The binder, an antibody Fv, covers a largely acidic surface of a DUF600 domain-containing protein from Pseudoalteromonas. The site spans several strands, with aromatic side chains among the charged ones, and their adjoining loops. All structures and effects on binding described here come from computer prediction, and none has been measured.

Target sequence: MNMYTTIDAIPQQLGQYLYQYIDQAWFEAELILEQTETTYDCWAYYFPMEAPLEQIDISVSDDIAALFKLLYDHGINSQPEQWQRVIFNIKPSGQFSINFEKDNDDDVDA

Starting Fv: VH: EVKLLESGPGLVAPSESLSITCTISGFKLSRSVLSWIRQPPGKGLEWLGVIRLRSGTYFNSLFKSRLSITRDNSKSQVFLEMDSLQTDDTAMYYCAKLGLRGTISYWGQGTSVTVSS VL: EIVMTQSPKFMSTSIGDRVNITCKATQNVGDYLTWYQQKPGQSPQALIFLSSYTVTGVPARFTGSGSGTDFTLTINNVKSEDLADYFCLQSFSYMQTFGSGTKLEIK

Predicted structure:
């Protein structure tokens, strides 16, 4: 029997994953997926309340990266633009946002 | 330890071009957002532009026609190019690392540029 | 473009005084407001971020308040080392803007 991952359930799974690595008071955490021509990169970090200018890395498992990739692919199919990345932002309250970004067209030579 | 170090020409003749290199250490440039800011002598801070992840750039509209910001992730360097300098482009030029909510978390020490004949 | 109107431009004060510096934004910037201190000959350093949170290591006499369009930096019990320029920065838009600055002098 195949297990199905619904798109609506992904944000909660991403948030739960990030929470397990945060062992102190914190402001925000982010998980980023960057799409390249042939593959993608995925990384995460948070900002601790004790040192809010510092960015502390969170290791991203292959399973979480694949989940986030599913969310990304769904988003670009729903709004067909040439997006380059998606950013999952979450706060201690559980409030989150998901934002798709693309590079500026006038930066084509980079 | 996060560090940013600007290196520029010091003195530039009017109508010439400026090139400043920001060399970073203590973080991955490819996963970071950096800004350029300048400060004319005795004046306030002017935001010039930002280079986001990979190569996305946005510029202050007042300088957009003269500015280019690029990066070389393998060298951990970001470059500011500015064309057609005039004497009022004399300033301290800073590179800076953005963090939480776009806050400028770390500033370089700055490099002084004087535009004079 | 979001304009940040900072006041006063110049303030002369005495050790032990309480100082208020204000920034007003032309648009709602939420809490995307940072206060910087720049001592003579130095790069700016963050004092307060997210309008009201103190950066680690900054003395408790520095506090920030406000949200939306009106923001205040308060320096309680001013000390001689507080001689500096002070700036706000909005980071709500990716085109960020600084306040014009406040020069604080100690009598």
């Amino acid at each position: 029997m195949n297990m199905y991952t619904t798109i609506d359930a992904i944000p909660q799974q991403l948030g739960q994953y990030l929470y397990q690595y945060i062992d102190q008071a914190w402001f925000e955490a982010e998980l980023i997926l960057e799409q390249t021509e042939t593959t993608y990169d995925c990384w995460a970090y948070y900002f601790p309340m004790e040192a809010p200018l510092e960015q502390i890395d969170i290791s991203v498992s292959d399973d979480i990266a694949a989940l986030f990739k599913l969310l990304y692919d769904h988003g670009i199919n729903s709004q067909p633009e040439q997006w380059q990345r998606v950013i999952f932002n979450i706060k201690p309250s559980g409030q989150f946002s998901i934002n798709f970004e693309k590079d500026n067209d006038d930066d084509v030579d980079a | 330890e996060v560090k940013l170090l600007e290196s520029g020409p010091g003195l530039v003749a009017p109508s010439e071009s400026l090139s400043i290199t920001c060399t970073i250490s203590g973080f991955k440039l490819s996963r970071s957002v950096l800004s350029w800011i300048r400060q004319p002598p005795g004046k306030g801070l002017e935001w010039l532009g930002v280079i986001r992840l990979r190569s996305g750039t946005y510029f202050n509209s007042l300088f957009k026609s003269r500015l280019s910001i690029t990066r070389d992730n393998s060298k951990s360097q970001v470059f500011l190019e500015m064309d057609s300098l005039q004497t009022d482009d004399t300033a301290m030029y800073y590179c800076a690392k953005l963090g939480l909510r776009g806050t400028i978390s770390y500033w370089g020490q700055g490099t002084s540029v004087t535009v004079s004949s | 473009e979001i304009v940040m109107t900072q006041s006063p431009k110049f303030m002369s004060t005495s050790i032990g005084d309480r100082v208020n510096i204000t920034c007003k934004a032309t648009q709602n910037v939420g809490d995307y407001l940072t206060w910087y201190q720049q001592k003579p000959g130095q790069s700016p350093q963050a004092l307060i971020f997210l309008s009201s949170y103190t950066v680690t290591g900054v003395p408790a006499r520095f506090t920030g308040s406000g949200s939306g369009t009106d923001f205040t930096l308060t320096i309680n019990n001013v000390k001689s080392e507080d001689l500096a320029d002070y700036f706000c920065l909005q980071s709500f838009s990716y085109m960020q803007t600084f306040g014009s600055g406040t020069k604080l002098e100690i009598k």

Numbering runs sequentially along each chain and follows no antibody scheme. Binder residues are marked VH or VL. Each mutant is made from, and compared with, the parent sequence, meaning the best design up to that point.

## Mutant 1

With VH Ser105Met + VL Phe49Trp, predicted binding is much weaker. In the parent, VH Ser105 of CDR-H3 rests against target Leu53, and framework residue VL Phe49 against target Phe27 and Pro52. The mutant cannot be placed reliably on the target. Both side chains grow, so crowding at either site is plausible.

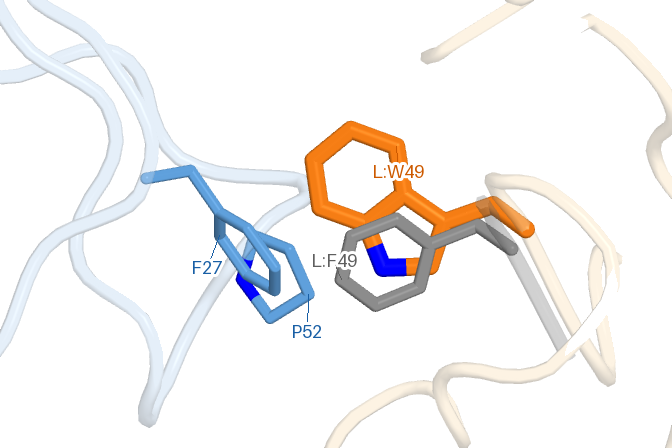
VL Phe49Trp beside target Phe27 and Pro52, with the old side chain gray, the new one orange and target residues blue. Throughout, dashed lines are the polar contacts of just the one model drawn; only those that persist from model to model count as bonds in the text.

## Mutant 2

VH Gly56Ser + VL Phe49Tyr lowers predicted affinity. VL Tyr49 still meets target Phe27 and Pro52, while VH Ser56 in CDR-H2 grazes target Asp103, as the glycine did, and also Asn104. VH Lys97 even gains a hydrogen bond to target Gln55, so the contacts leave the decline unexplained.

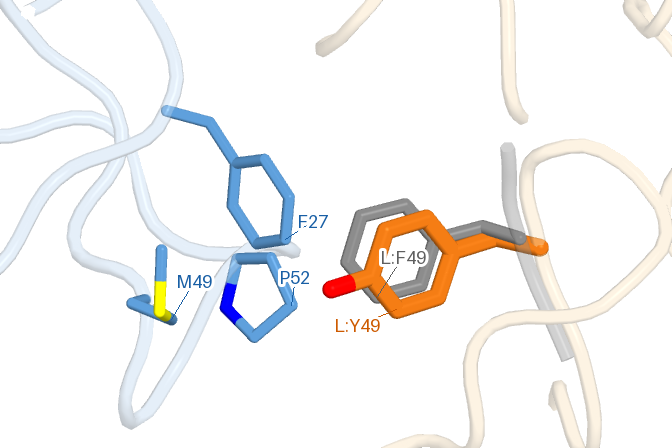
VL Phe49Tyr with target Phe27, Met49 and Pro52.

## Mutant 3

The VH Ser32Asn + VH Thr103Met mutant is expected to be a stronger binder and becomes the parent sequence. In CDR-H1, VH Ser32 had no stable partner, whereas asparagine hydrogen-bonds to target Gln55, as does VH Lys97. In CDR-H3, methionine packs against target Leu53, which threonine only brushed. The longer amide and the flexible hydrophobic chain each suit their partner, and either may account for the gain.

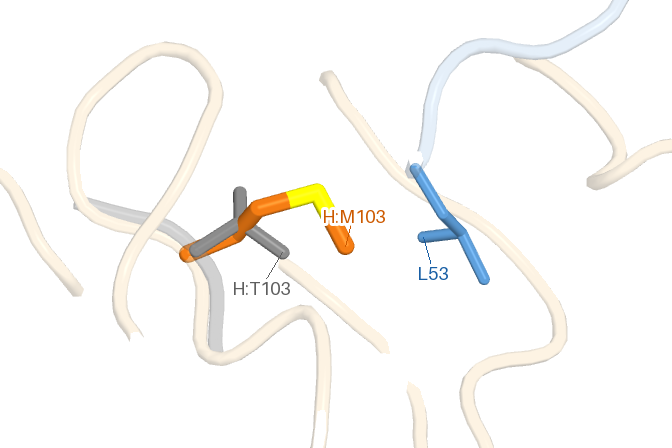
VH Thr103Met next to target Leu53.

## Mutant 4

VH Leu100Asp + VH Ser105Asn is computed to be highly unfavorable. No dependable binding mode is found. In the parent, VH Leu100 of CDR-H3 lies against target Phe27, Glu28 and Phe47, where an aspartate would probably sacrifice hydrophobic packing and repel the glutamate. Enlarging VH Ser105 beside target Leu53 may also contribute.

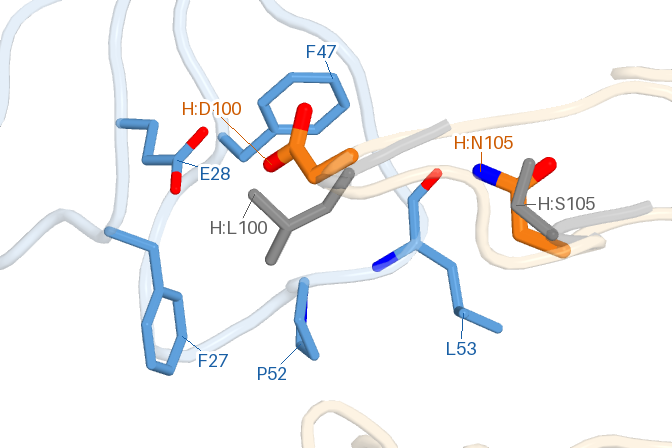
VH Leu100Asp + VH Ser105Asn laid onto the parent pose, with target Phe27, Glu28, Phe47 and Leu53.

## Mutant 5

On introducing VH Arg54Gly + VH Ser55Asp in CDR-H2, predicted affinity rises, and both substitutions are carried forward. VH Arg54 packed against target Glu34 and formed a salt bridge with it; glycine only skims target Glu34, Arg85 and Asp103. VH Asp55 loses the serine's faint contact with target Asp103 and Asn104. These losses do not explain the gain, though glycine might let the loop settle more easily.

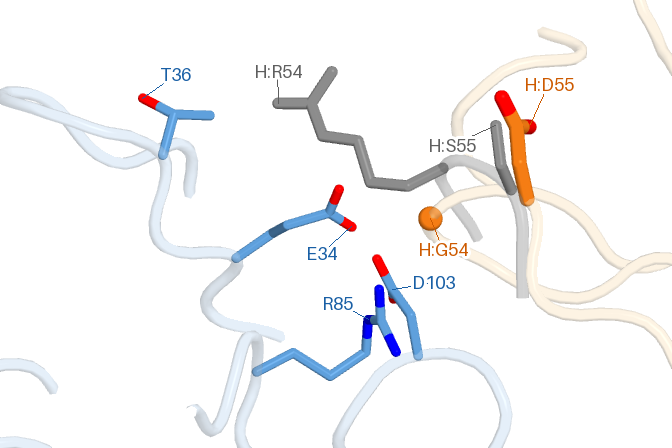
VH Arg54Gly + VH Ser55Asp near target Glu34, Arg85 and Asp103.

## Mutant 6

VH Leu53Tyr + VH Ser105Phe is far inferior by the score. In CDR-H2, tyrosine keeps the leucine's contacts with target Trp43 and Arg85, reaches Ile87 and hydrogen-bonds to Tyr45. VH Gly54 and Lys64 also gain contacts. However, while VH Phe105 packs against target Leu53, VH Met103 no longer does. The bulky ring may displace it, which would fit the poor predictions for the earlier mutants enlarging VH Ser105.

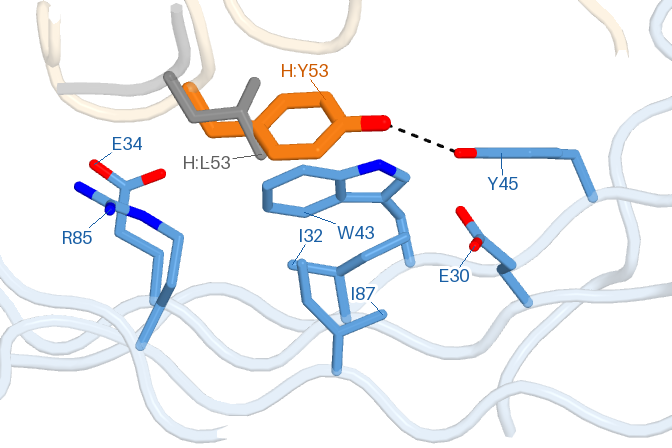
VH Leu53Tyr among target Trp43, Tyr45, Arg85 and Ile87.

## Mutant 7

VH Tyr58Leu + VH Tyr106Phe leaves predicted binding essentially unchanged, and the parent sequence stands. VH Leu58 in CDR-H2 touches target Asp107, where tyrosine had no lasting contact. VH Phe106 in CDR-H3 preserves the packing against target Leu53, suggesting that the hydroxyl is dispensable.

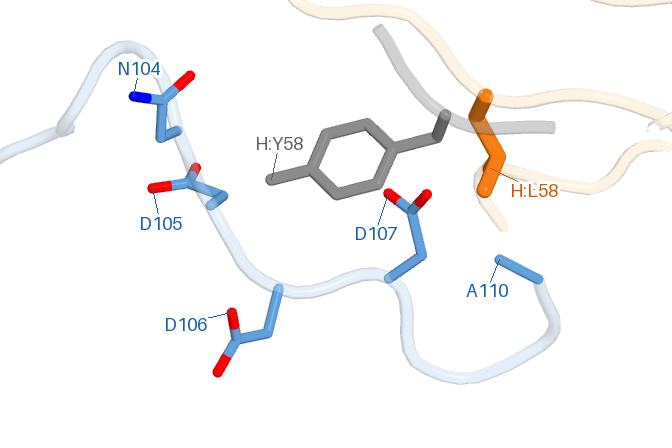
VH Tyr58Leu near target Asp106 and Asp107.

## Mutant 8

For VH Arg52Gly + VH Leu100Tyr, predicted affinity falls sharply. Glycine removes a CDR-H2 salt bridge to target Glu101 and a hydrogen bond to the backbone of target Asp105. VH Tyr100 keeps the leucine's partners, but VH Asn32 and Lys97 release target Gln55, and VH Tyr106 leaves target Leu53. The missing charge or the larger ring could be shifting the interface.

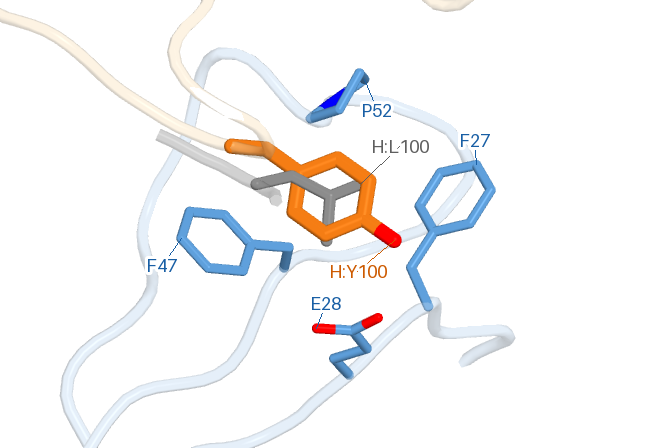
VH Leu100Tyr against target Phe27, Glu28 and Phe47.

## Mutant 9

With VH Leu53Trp + VL Tyr94Lys, predicted binding is stronger, making this the new parent sequence. Tryptophan retains the packing against target Trp43 and Arg85 and the backbone hydrogen bond to Arg85, and its broad ring extends to target Ile32 and Ile87. In CDR-L3, lysine gives up the tyrosine's contact with target Asp106. Wider hydrophobic coverage may help, as may added positive charge near an acidic target.

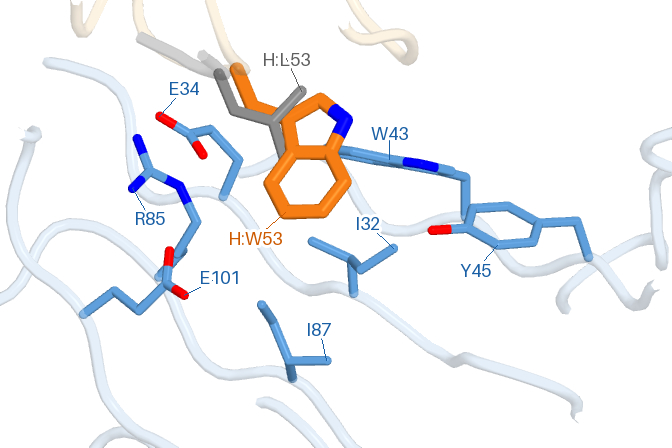
VH Leu53Trp with target Ile32, Trp43, Arg85 and Ile87.

## Mutant 10

VH Arg31Ile + VL Tyr53Phe is computed to be about neutral and is not kept. Isoleucine in CDR-H1 still packs against target Trp43 but cannot form the arginine's salt bridge to target Asp41. In CDR-L2, phenylalanine stays on target Phe27. Neither that salt bridge nor the hydroxyl appears essential.

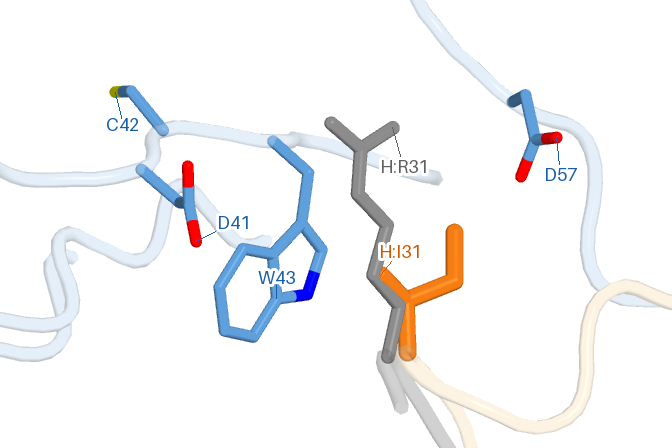
VH Arg31Ile beside target Asp41 and Trp43.

## Mutant 11

The VH Gly54Leu + VH Ser105Gly mutant is expected to be a weaker binder. VH Leu54 presses on target Glu34, which glycine only skimmed, while VH Gly105 loses most of the serine's contact with target Leu53. VH Lys97 loses its bond to target Gln55, and VH Arg52 approaches the like-charged target Arg85. Restored bulk at VH 54 or lost support at VH 105 could be responsible.

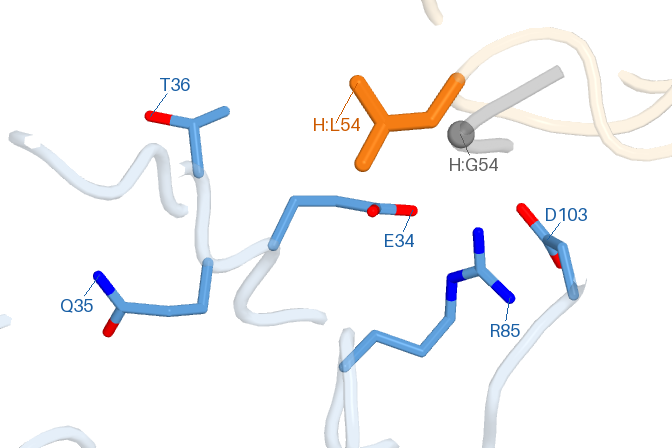
VH Gly54Leu near target Glu34, Arg85 and Asp103.

## Mutant 12

VH Arg101Trp + VL Tyr53Leu is computed to be unfavorable. In CDR-H3, tryptophan packs against target Phe27 and Glu28 and removes a positive charge near target Lys91, but trades the salt bridge to Glu28 for a hydrogen bond. VL Leu53 still meets target Phe27, although VL Leu50 no longer does, and VH Arg52 nears target Arg85. Losing the charge pair or the VL aromatic ring may outweigh the new packing.

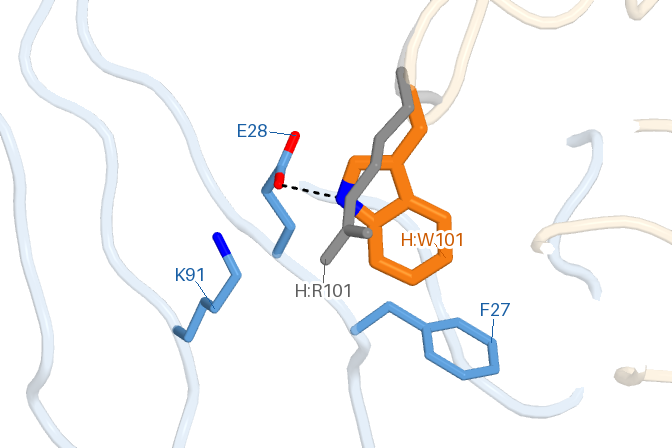
VH Arg101Trp with target Phe27, Glu28 and Lys91.

## Mutant 13

After VH Leu98Asn + VL Leu50Arg, predicted affinity holds roughly steady, so the parent sequence is retained. VH 98 in CDR-H3 only brushes target Gln55 with either side chain. In CDR-L2, arginine largely gives up the leucine's packing against target Phe27, which seems to be a secondary contact.

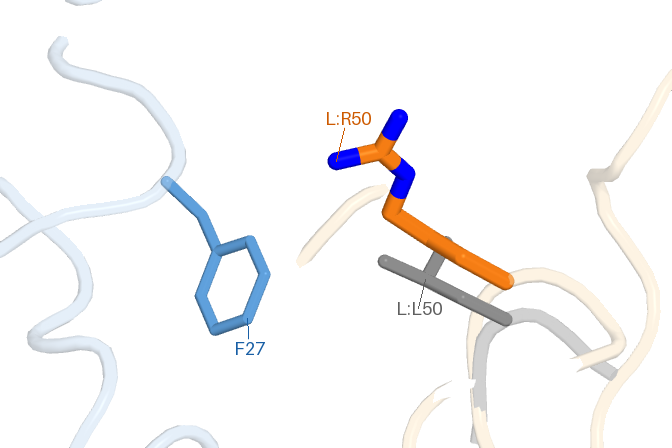
VL Leu50Arg next to target Phe27.

## Mutant 14

VH Trp53Leu + VL Gln96His is comparable to the parent by the score and is not adopted. The restored leucine keeps target Trp43 and Arg85 but loses Ile32 and Ile87, and VH Arg52 loses its salt bridge to target Glu101. Neither residue at VL 96 in CDR-L3 makes a stable target contact. This cautions against crediting tryptophan alone for the gain in mutant 9.

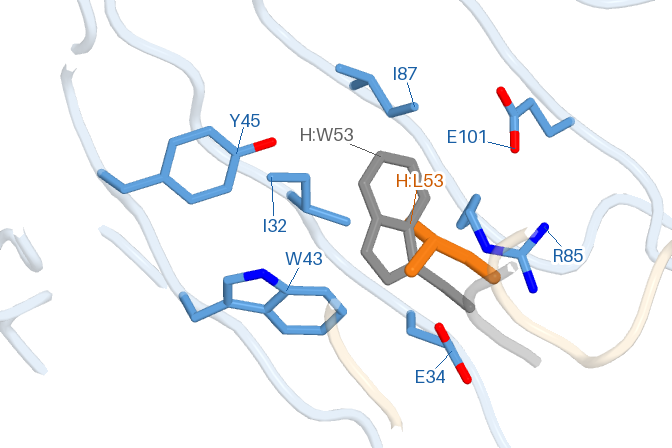
VH Trp53Leu with target Ile32, Trp43, Arg85 and Ile87.

## Mutant 15

With VH Tyr106Pro + VL Thr56Phe, predicted binding is weaker. Proline loses the tyrosine's packing against target Leu53, and phenylalanine in CDR-L2 cannot make the threonine's hydrogen bond to the backbone of target Glu50. VH Ser105 also leaves target Leu53, and VH Arg101 stops packing against target Glu28, suggesting that proline may distort CDR-H3.

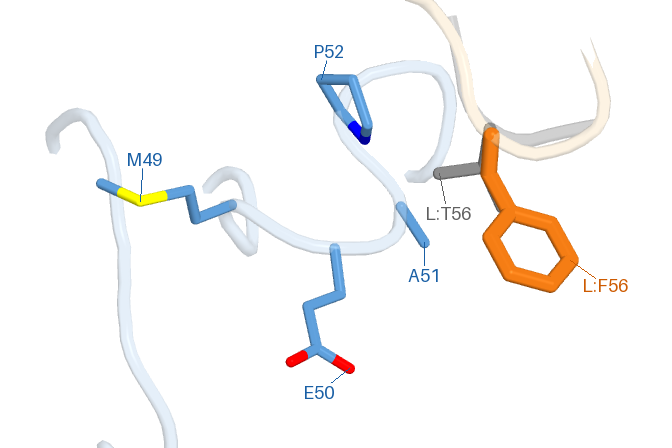
VL Thr56Phe beside target Glu50 and Pro52.

## Final design and target preferences

The best design is mutant 9, which carries VH Ser32Asn + Leu53Trp + Arg54Gly + Ser55Asp + Thr103Met and VL Tyr94Lys. Its interface is modelled with confidence, and its predicted binding is much stronger than that of the starting Fv.

Final Fv: VH: EVKLLESGPGLVAPSESLSITCTISGFKLSRNVLSWIRQPPGKGLEWLGVIRWGDGTYFNSLFKSRLSITRDNSKSQVFLEMDSLQTDDTAMYYCAKLGLRGMISYWGQGTSVTVSS VL: EIVMTQSPKFMSTSIGDRVNITCKATQNVGDYLTWYQQKPGQSPQALIFLSSYTVTGVPARFTGSGSGTDFTLTINNVKSEDLADYFCLQSFSKMQTFGSGTKLEIK

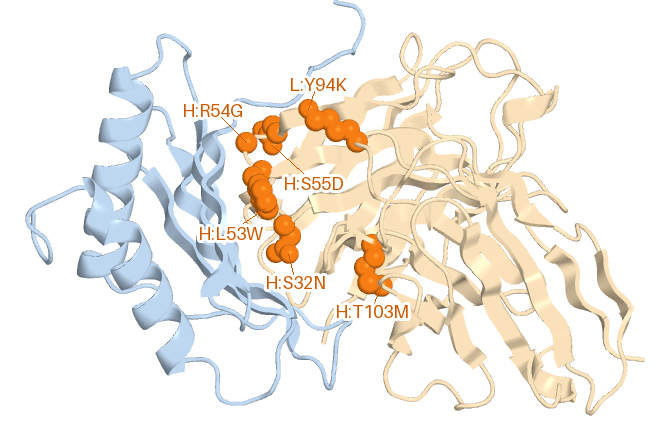
The final complex, with the target pale blue, the binder pale orange and side chains that differ from the start as orange spheres.

Because substitutions come in pairs, individual preferences are inferences. The predictions favor hydrophobic cover for three target patches. VH Leu100, VL Phe49 and an aromatic ring at VL 53 serve the area around target Phe27. VH Met103 and an aromatic ring at VH 106 enclose target Leu53, alongside the small VH Ser105. Tryptophan or leucine at VH 53 covers target Trp43 and Arg85.

The favored polar contacts are VH Asn32 and Lys97 with target Gln55, VH Arg101 with target Glu28, and VL Thr56 with the backbone of target Glu50. Arginine is also favored at VH 52, although its salt bridge to target Glu101 seems expendable, as do those to target Glu34 and Asp41.

The predictions argue against replacing VH Ser105, especially with anything larger, and against aspartate or tyrosine at VH 100, bulk at VH 54, proline at VH 106 and larger rings at VL 49.